The target is the putative metal-dependent hydrolase OB0413 from Oceanobacillus iheyensis.

Target sequence: MDVRFPIGKLQVPEKVTIEDIHEWLKQIETYTNRLGETVNSLNDEELSKTYREGSWDIRQLVHHIADSQLNMYQRLKLALTDESPTVPAFDQEKWAIQPDTNLPVETSIKMLEGINERIVSLGYRLTEEQLDQSFVHQINGEISVASKVAKLAWHEEHHLAHIKIALSNNSGS

Starting nanobody, numbered sequentially along the chain: QLQLQESGPGLVKPSETLSLTCTVSGGSISSGSYYWGWIRQPPGKGLEWIGYIYTRGSTYYNPSLENRVTISVDTSKNQFSLKLSSVTAADTAVYYCAREGYSFKRGYSFDYRGQGTLVTVSS

Computed backbone of the complex, before any changes:
């Protein structure tokens, strides 16, 4: 088993349906509470556990989930409001070591509550035309609104799986 | 421990509205981790999802029933309800209330349901 991808890599159907979108939104809708139930009672020792040698610890993972949802939510709205916007890359390794990542995980849970509620509200109001809107990447082709919704759901679940691995065993075993 | 209990009339006349209530004990319906919903099993047939509701707003209905179904929540009573309008004999079934949760291993599945209540649609 590859602990780097405990739920597999993101797979987006070539034709995304409204039902696919709704399934991903359901994952997002309950996620913040499921994450909070997993991490809000953890002490500092538990938050320092890792899912593999050299990986981020649980505290870093929670803050990374919030940072990533925020960035991807902004990209979703840019895709819907602009024509072919260029979005900046962000260096997630450097983000994960900024001083604000030492804050309690509750701060990122609070961020996620607002961000995910807005993603869900926006997502259920997407039209079929909007799902097929895309931006042309110079090398990698189009990135559609539909695939961004899929990634929003998958990325959160991907890292919740990492957190559960870190909690369920000794990280260096 | 979480328990779900259906209540409501067991006999409904054709063209009227079937109305059931699920009372939840041992847990909170206001939990943001779960959906709450209804399934049914007509005689000799498999289980059929009717729909479910997220306490803070979203409802999800089986497309075959969506024009006739309403699911609502009353957090002050820790209850949720089903109304199915314009019933016919085809709506005769055992009705269960249920909680639906998500895990990456199993996807969406119910993990608790009531004992079920038979509703017969008959003159």
């Amino acid at each position: 088993m590859d602990v780097r991808f405990p739920i597999g890599k993101l797979q987006v159907p070539e034709k995304v349906t409204i039902e696919d979108i709704h399934e991903w939104l359901k994952q997002i809708e309950t996620y913040t509470n499921r994450l909070g139930e997993t991490v809000n009672s953890l002490n500092d020792e538990e938050l320092s556990k890792t899912y593999r040698e050299g990986s981020w610890d649980i505290r870093q993972l929670v803050h990374h989930i919030a940072d990533s949802q925020l960035n991807m939510y902004q990209r979703l709205k840019l895709a819907l409001t602009d024509e072919s916007p260029t979005v900046p890359a962000f260096d997630q390794e450097k983000w994960a070591i900024q001083p604000d990542t030492n804050l309690p995980v509750e701060t990122s849970i609070k961020m996620l509550e607002g961000i995910n509620e807005r993603i869900v509200s926006l997502g259920y109001r997407l039209t079929e035309e909007q799902l097929d809107q895309s931006f042309v990447h110079q090398i990698n082709g189009e990135i559609s609104v539909a695939s961004k919704v899929a990634k929003l759901a998958w990325h959160e679940e991907h890292h919740l799986a990492h957190i559960k691995i870190a909690l369920s065993n000794n990280s260096g075993s | 421990q979480l328990q779900l209990q259906e209540s409501g009339p067991g006999l409904v006349k054709p063209s009227e509205t079937l109305s059931l209530t699920c009372t939840v004990s041992g847990g909170s319906i206001s939990s943001g981790s779960y959906y709450w919903g209804w399934i049914r099993q007509p005689p000799g047939k498999g289980l059929e999802w009717i729909g479910y509701i997220y306490t803070r707003g979203s409802t999800y209905y089986n497309p075959s029933l969506e024009n006739r179904v309403t699911i609502s929540v009353d957090t002050s009573k820790n209850q949720f309800s089903l109304k199915l309008s314009s019933v016919t004999a085809a709506d005769t079934a055992v009705y269960y209330c249920a909680r639906e949760g998500y895990s990456f291993k199993r996807g969406y599945s119910f993990d608790y349901r009531g004992q079920g209540t038979l509703v017969t649609v008959s003159s």

Every structure and outcome here is computed rather than measured.

## Variant 1

Binder R56 in CDR2 has no steady target contact, while Y108 in CDR3 rests against target K26 and Q27 and hydrogen-bonds to their backbone. Does R56H with Y108W strengthen binding?

Prediction: No, binding gets far weaker, and the starting design remains the incumbent. No reliable pose emerges, so the cause is unclear, though losing the tyrosine's hydrogen bonds may contribute.

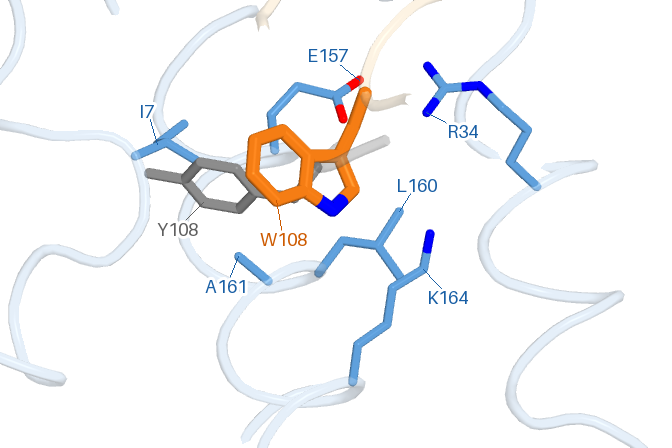
Y108W, with the old binder overlaid on the new pose, shows the old side chain in gray, the new in orange, and target I7, R34, E157, L160, A161 and K164 in blue. Here and below, any dashes link polar atoms that lie close in one sampled model; the text counts only contacts that most of the models share.

## Variant 2

Binder Y52 in CDR2 lies against target K26 and hydrogen-bonds to it; binder F104 in CDR3 touches target I7 and A161. Should Y52H with F104Y be avoided?

Prediction: Not necessarily; the pair is neutral and is not kept. Binder H52 only grazes K26, Y60 loses its packing there, and Y104 retains only I7. These lost contacts seem dispensable.

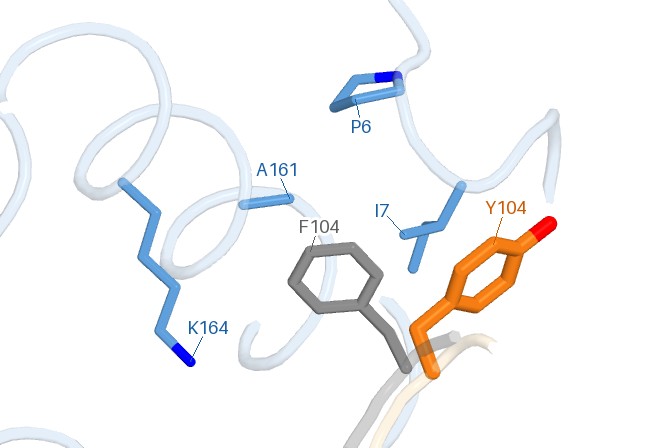
F104Y is shown with target P6, I7, A161 and K164.

## Variant 3

Binder Y52 still holds target K26, and binder R106 in CDR3 has no lasting contact. What does Y52H with R106W do to affinity?

Prediction: Raises it, making this the incumbent. H52 merely brushes K26 and W106 finds no steady partner, so the contacts do not explain the gain.

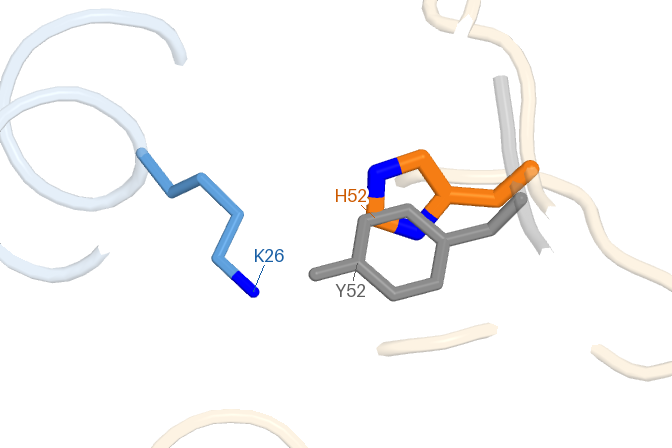
Y52H is shown with target K26.

## Variant 4

Binder Y54 in CDR2 covers target E29 and T30, hydrogen-bonding to the E29 backbone. Binder Y102 in CDR3 meets target Q27, R34 and E157, hydrogen-bonding to Q27. Does Y54H with Y102L favour binding or disfavour it?

Prediction: Disfavours it strongly, and the incumbent stays. The variant has no trustworthy pose. Smaller side chains probably cannot replace the tyrosines against these helices, though either swap could be responsible.

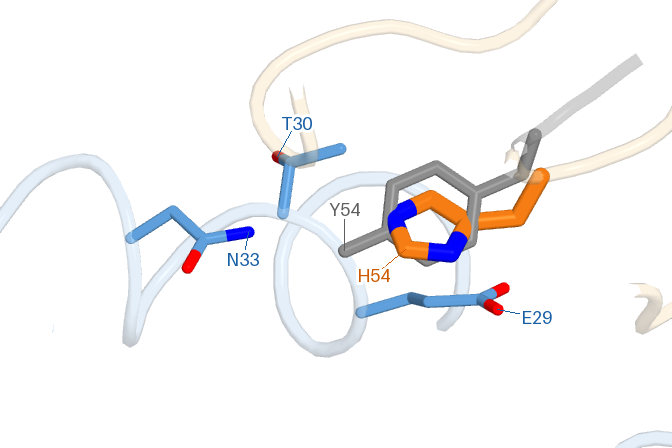
Y54H is shown with target E29, T30 and N33.

## Variant 5

Binder K105 and W106 in CDR3 lack steady target contacts. Would you say K105P with W106R pushes affinity up or down?

Prediction: Up, and both swaps carry forward, leaving Y52H and K105P as the only differences from the start. Neither new residue engages the target. Proline may stiffen the loop helpfully, but its effect is not isolated.

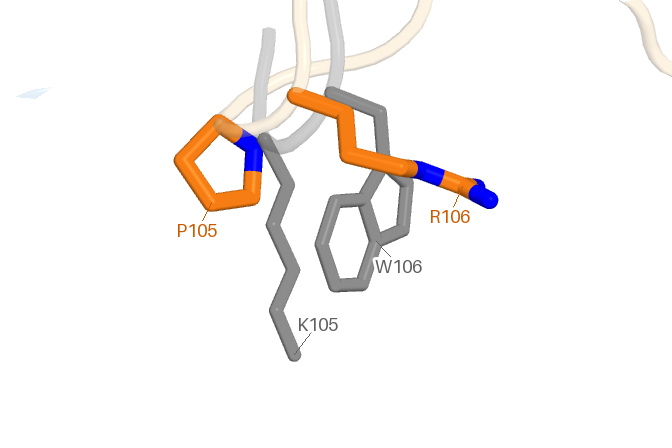
K105P and W106R are shown, with no target residue near enough to draw.

## Variant 6

Neither binder T55 in CDR2 nor S64 in the framework holds on to the target. Does T55Y with S64K strengthen binding?

Prediction: No, binding stays about the same, and the incumbent stands. Both new residues also lack steady partners. Binder Y60 gains contact with target H22 while binder Y108 loses its packing against target Q27, perhaps an even trade.

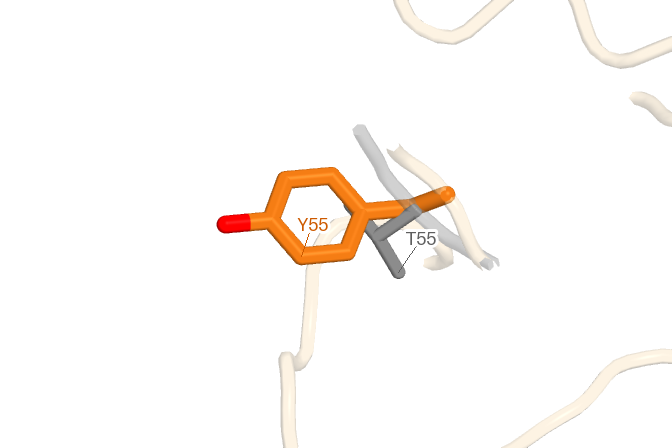
T55Y is shown, with no target residue near enough to draw.

## Variant 7

Binder Y60 in CDR2 hydrogen-bonds to target E29 and leans on target Y124; binder T55 has no steady partner. Should T55Y with Y60W be avoided?

Prediction: No, the pair boosts binding and is kept. W60 spreads across target H22, K26 and Y124, hydrogen-bonding to Y124. Y55 stays unengaged, and binder Y108 loses its packing against target Q27. The broader indole ring plausibly helps, since T55Y brings no gain alongside S64K.

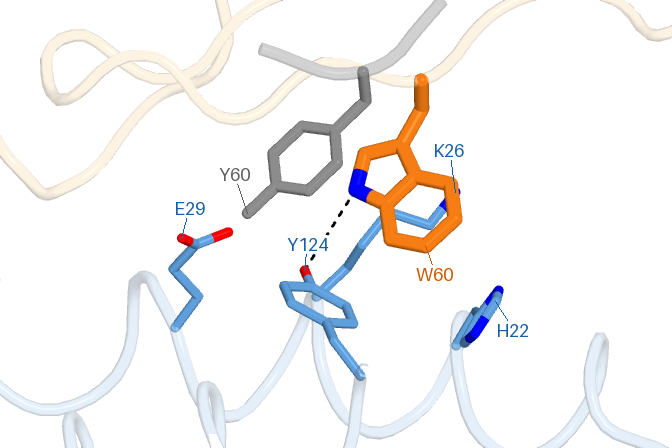
Y60W is shown with target H22, K26, E29 and Y124.

## Variant 8

In the binder's CDR1, S31 skims target E37 and G37 has no steady contact; binder W60 spans target H22, K26 and Y124. Do S31T, G37S and W60Y together favour binding or disfavour it?

Prediction: They disfavour it and are dropped. The swapped CDR1 positions gain nothing, and Y60 keeps only K26. Binder Y108 gains target E23, but packing is lost between binder Y54 and target T30, and between binder Y102 and target R34 and E157. This wider loosening may explain the decline.

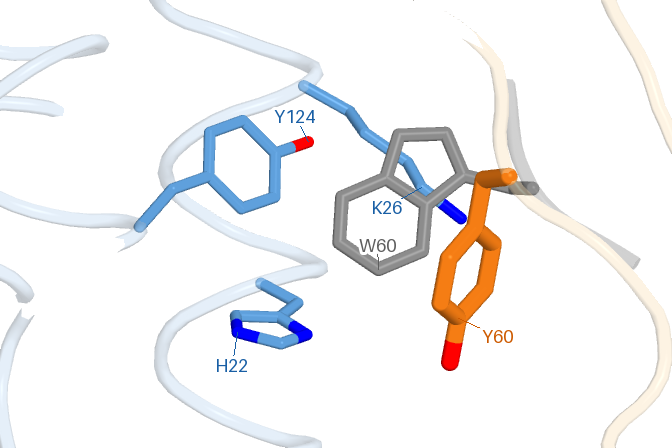
W60Y is shown with target H22, K26 and Y124.

## Variant 9

Binder Y54 covers target E29 and T30 and bonds to the E29 backbone. Binder Y108 lies against target K26, hydrogen-bonding to its backbone and to T30. Do Y54N and Y108W push affinity up or down?

Prediction: Down, so the incumbent stays. N54 hydrogen-bonds to E29 without the ring's packing, while W108 touches K26, Q27 and T30 without hydrogen bonds. Binder Y35 and S58 each lose a contact with E29, although the binder's G32 backbone gains a bond to target N33. Tyrosine may suit these sites because it both packs and bonds.

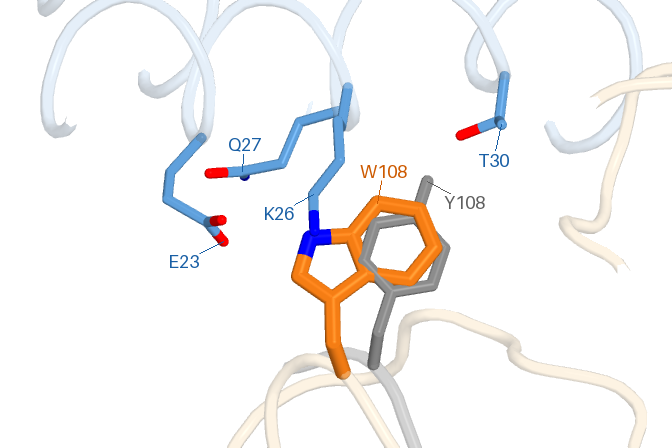
Y108W is shown with target E23, K26, Q27 and T30.

## Variant 10

Binder W60 covers target H22, K26 and Y124, whereas binder S103 in CDR3 has no lasting contact. What does W60Y with S103D do to affinity?

Prediction: Reduces it, and neither swap is kept. Y60 only grazes H22 and K26, and D103 hardly reaches target K164. Binder Y54 loses packing against target T30 and binder Y102 its bond to target Q27. These losses probably outweigh a new bond from binder G32 to target N33.

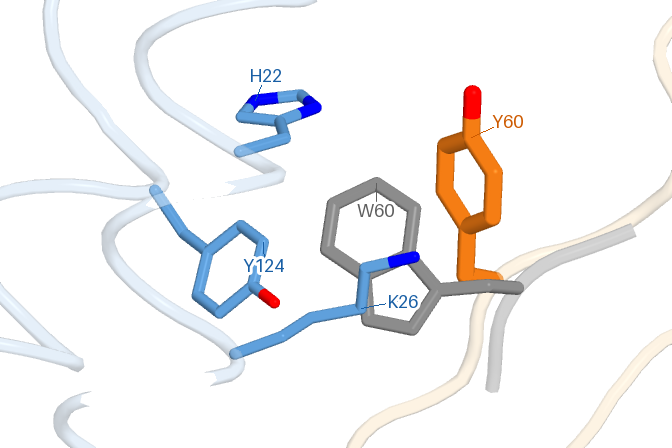
W60Y is shown with target H22, K26 and Y124.

## Variant 11

Binder W60 still spans target H22, K26 and Y124, and binder S109 in CDR3 lacks a steady partner. Does W60Y with S109T strengthen binding?

Prediction: Yes, slightly, and this becomes the incumbent. Here Y60 hydrogen-bonds to target E29 and rests against Y124, unlike in variants 8 and 10. T109 makes no steady contact, so any contribution is probably indirect. Tyrosine's value at position 60 seems to depend on the accompanying swaps.

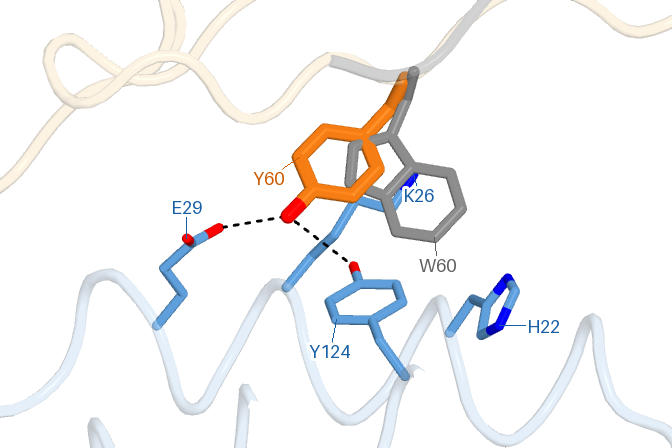
W60Y is shown with target H22, K26, E29 and Y124.

## Variant 12

Binder R106 and T109 have no sustained contact with the target. Should R106S with T109S be avoided?

Prediction: Yes, binding drops, and the incumbent stays. Neither serine engages the target. Binder Y108 gains packing against target T30, but binder Y35 loses its bond to the target's K26 backbone, and binder R56 its salt bridge to target E117. The swaps may act through loop shape.

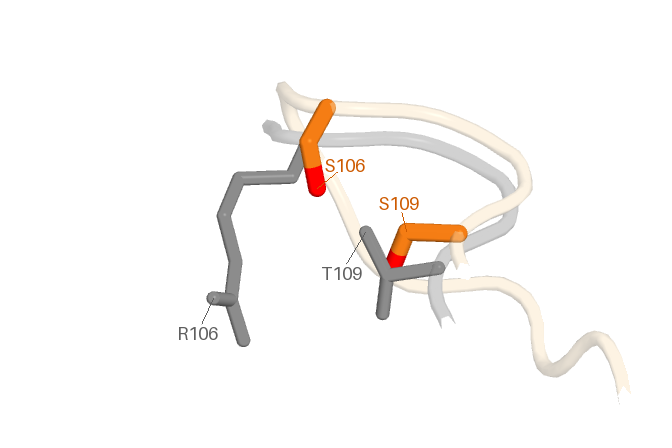
R106S and T109S are shown, with no target residue near enough to draw.

## Variant 13

Binder H52 only brushes target K26. Does H52D favour binding or disfavour it?

Prediction: Probably disfavours it, so H52 stays. D52 forms a salt bridge with K26, but the pose shifts, and hydrogen bonds vanish from binder Y35 to the K26 backbone and from binder Y60 to target E29. The new charge pair may not repay those losses.

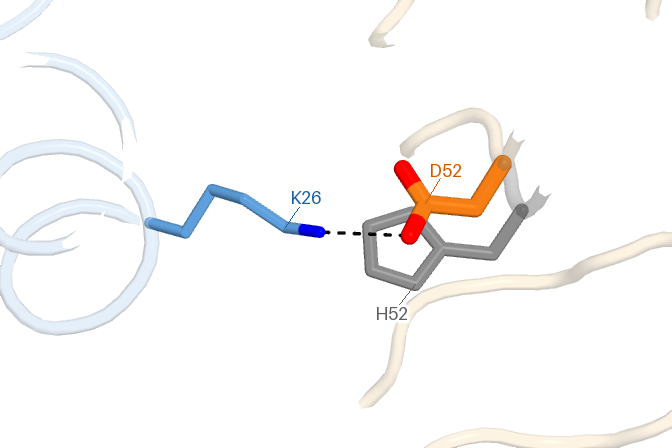
H52D is shown with target K26.

## Variant 14

Binder H52 again just grazes target K26, and binder T109 has no steady partner. In your opinion, does H52D with T109S push affinity up or down?

Prediction: Neither direction, it seems, and the incumbent stands. The same hydrogen bonds vanish, but binder D52 and E100 now both form salt bridges with K26, and binder Y60 reaches target H22. These additions may offset the losses.

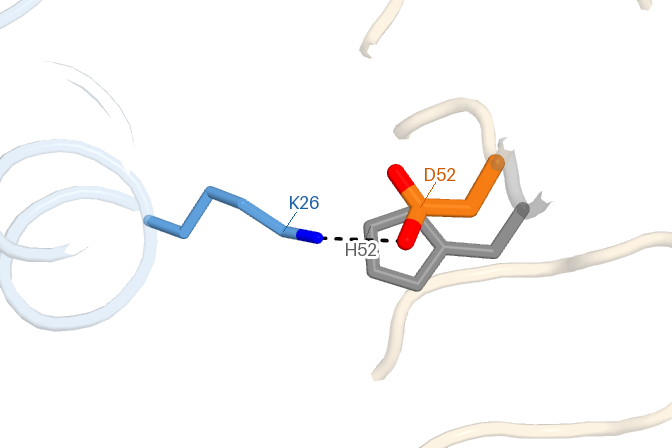
H52D is shown with target K26.

## Variant 15

Binder R56 forms a salt bridge with target E117, while binder T109 remains unengaged. Does R56H with T109S strengthen binding?

Prediction: No, binding stays about the same, and the pair is not kept. H56 only skims target E29, and binder S58 loses its hydrogen bond there. Neither that bond nor the salt bridge appears essential.

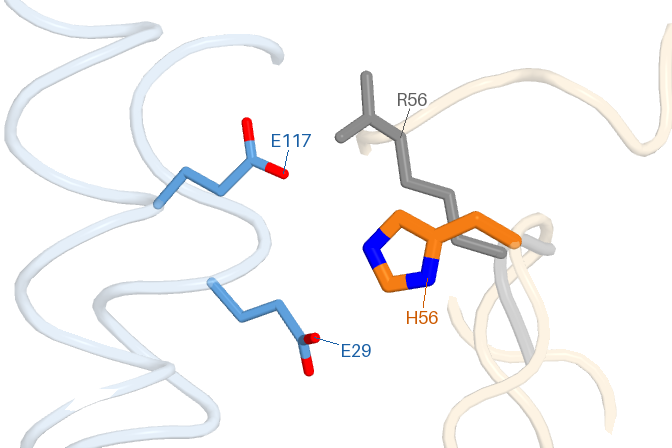
R56H is shown with target E29 and E117.

## What the target wants

The best design is variant 11, carrying Y52H, T55Y, K105P and S109T. It is predicted to bind far better than the start, with moderate confidence in its interface.

Final sequence: QLQLQESGPGLVKPSETLSLTCTVSGGSISSGSYYWGWIRQPPGKGLEWIGHIYYRGSTYYNPSLENRVTISVDTSKNQFSLKLSSVTAADTAVYYCAREGYSFPRGYTFDYRGQGTLVTVSS

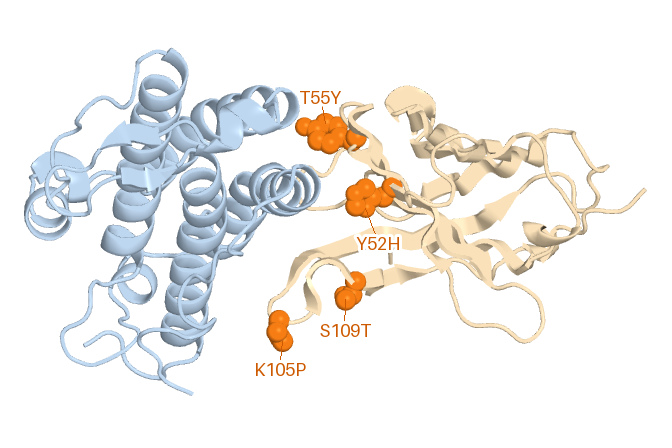
The final complex shows the target in pale blue and the binder in pale orange, with side chains that differ from the start as orange spheres.

The predictions favour aromatic side chains that both pack and hydrogen-bond along the target helix bearing K26, Q27, E29 and T30. Binder Y35, Y54, Y102 and Y108 fill that role, and position 60 accepts tyrosine or tryptophan against target Y124, depending on context. Around them, binder S33 and S58 offer hydroxyls to target E37 and E29, binder F104 offers a hydrophobic ring to target I7, and binder R56 makes an apparently optional salt bridge to target E117.

The predictions argue against the paired swaps that replace Y54, Y102 or Y108, and against adding a salt bridge at the expense of existing hydrogen bonds. None of the retained swaps makes a firm target contact, so the favoured approach is to preserve the tyrosine surface and vary the loop residues beside it.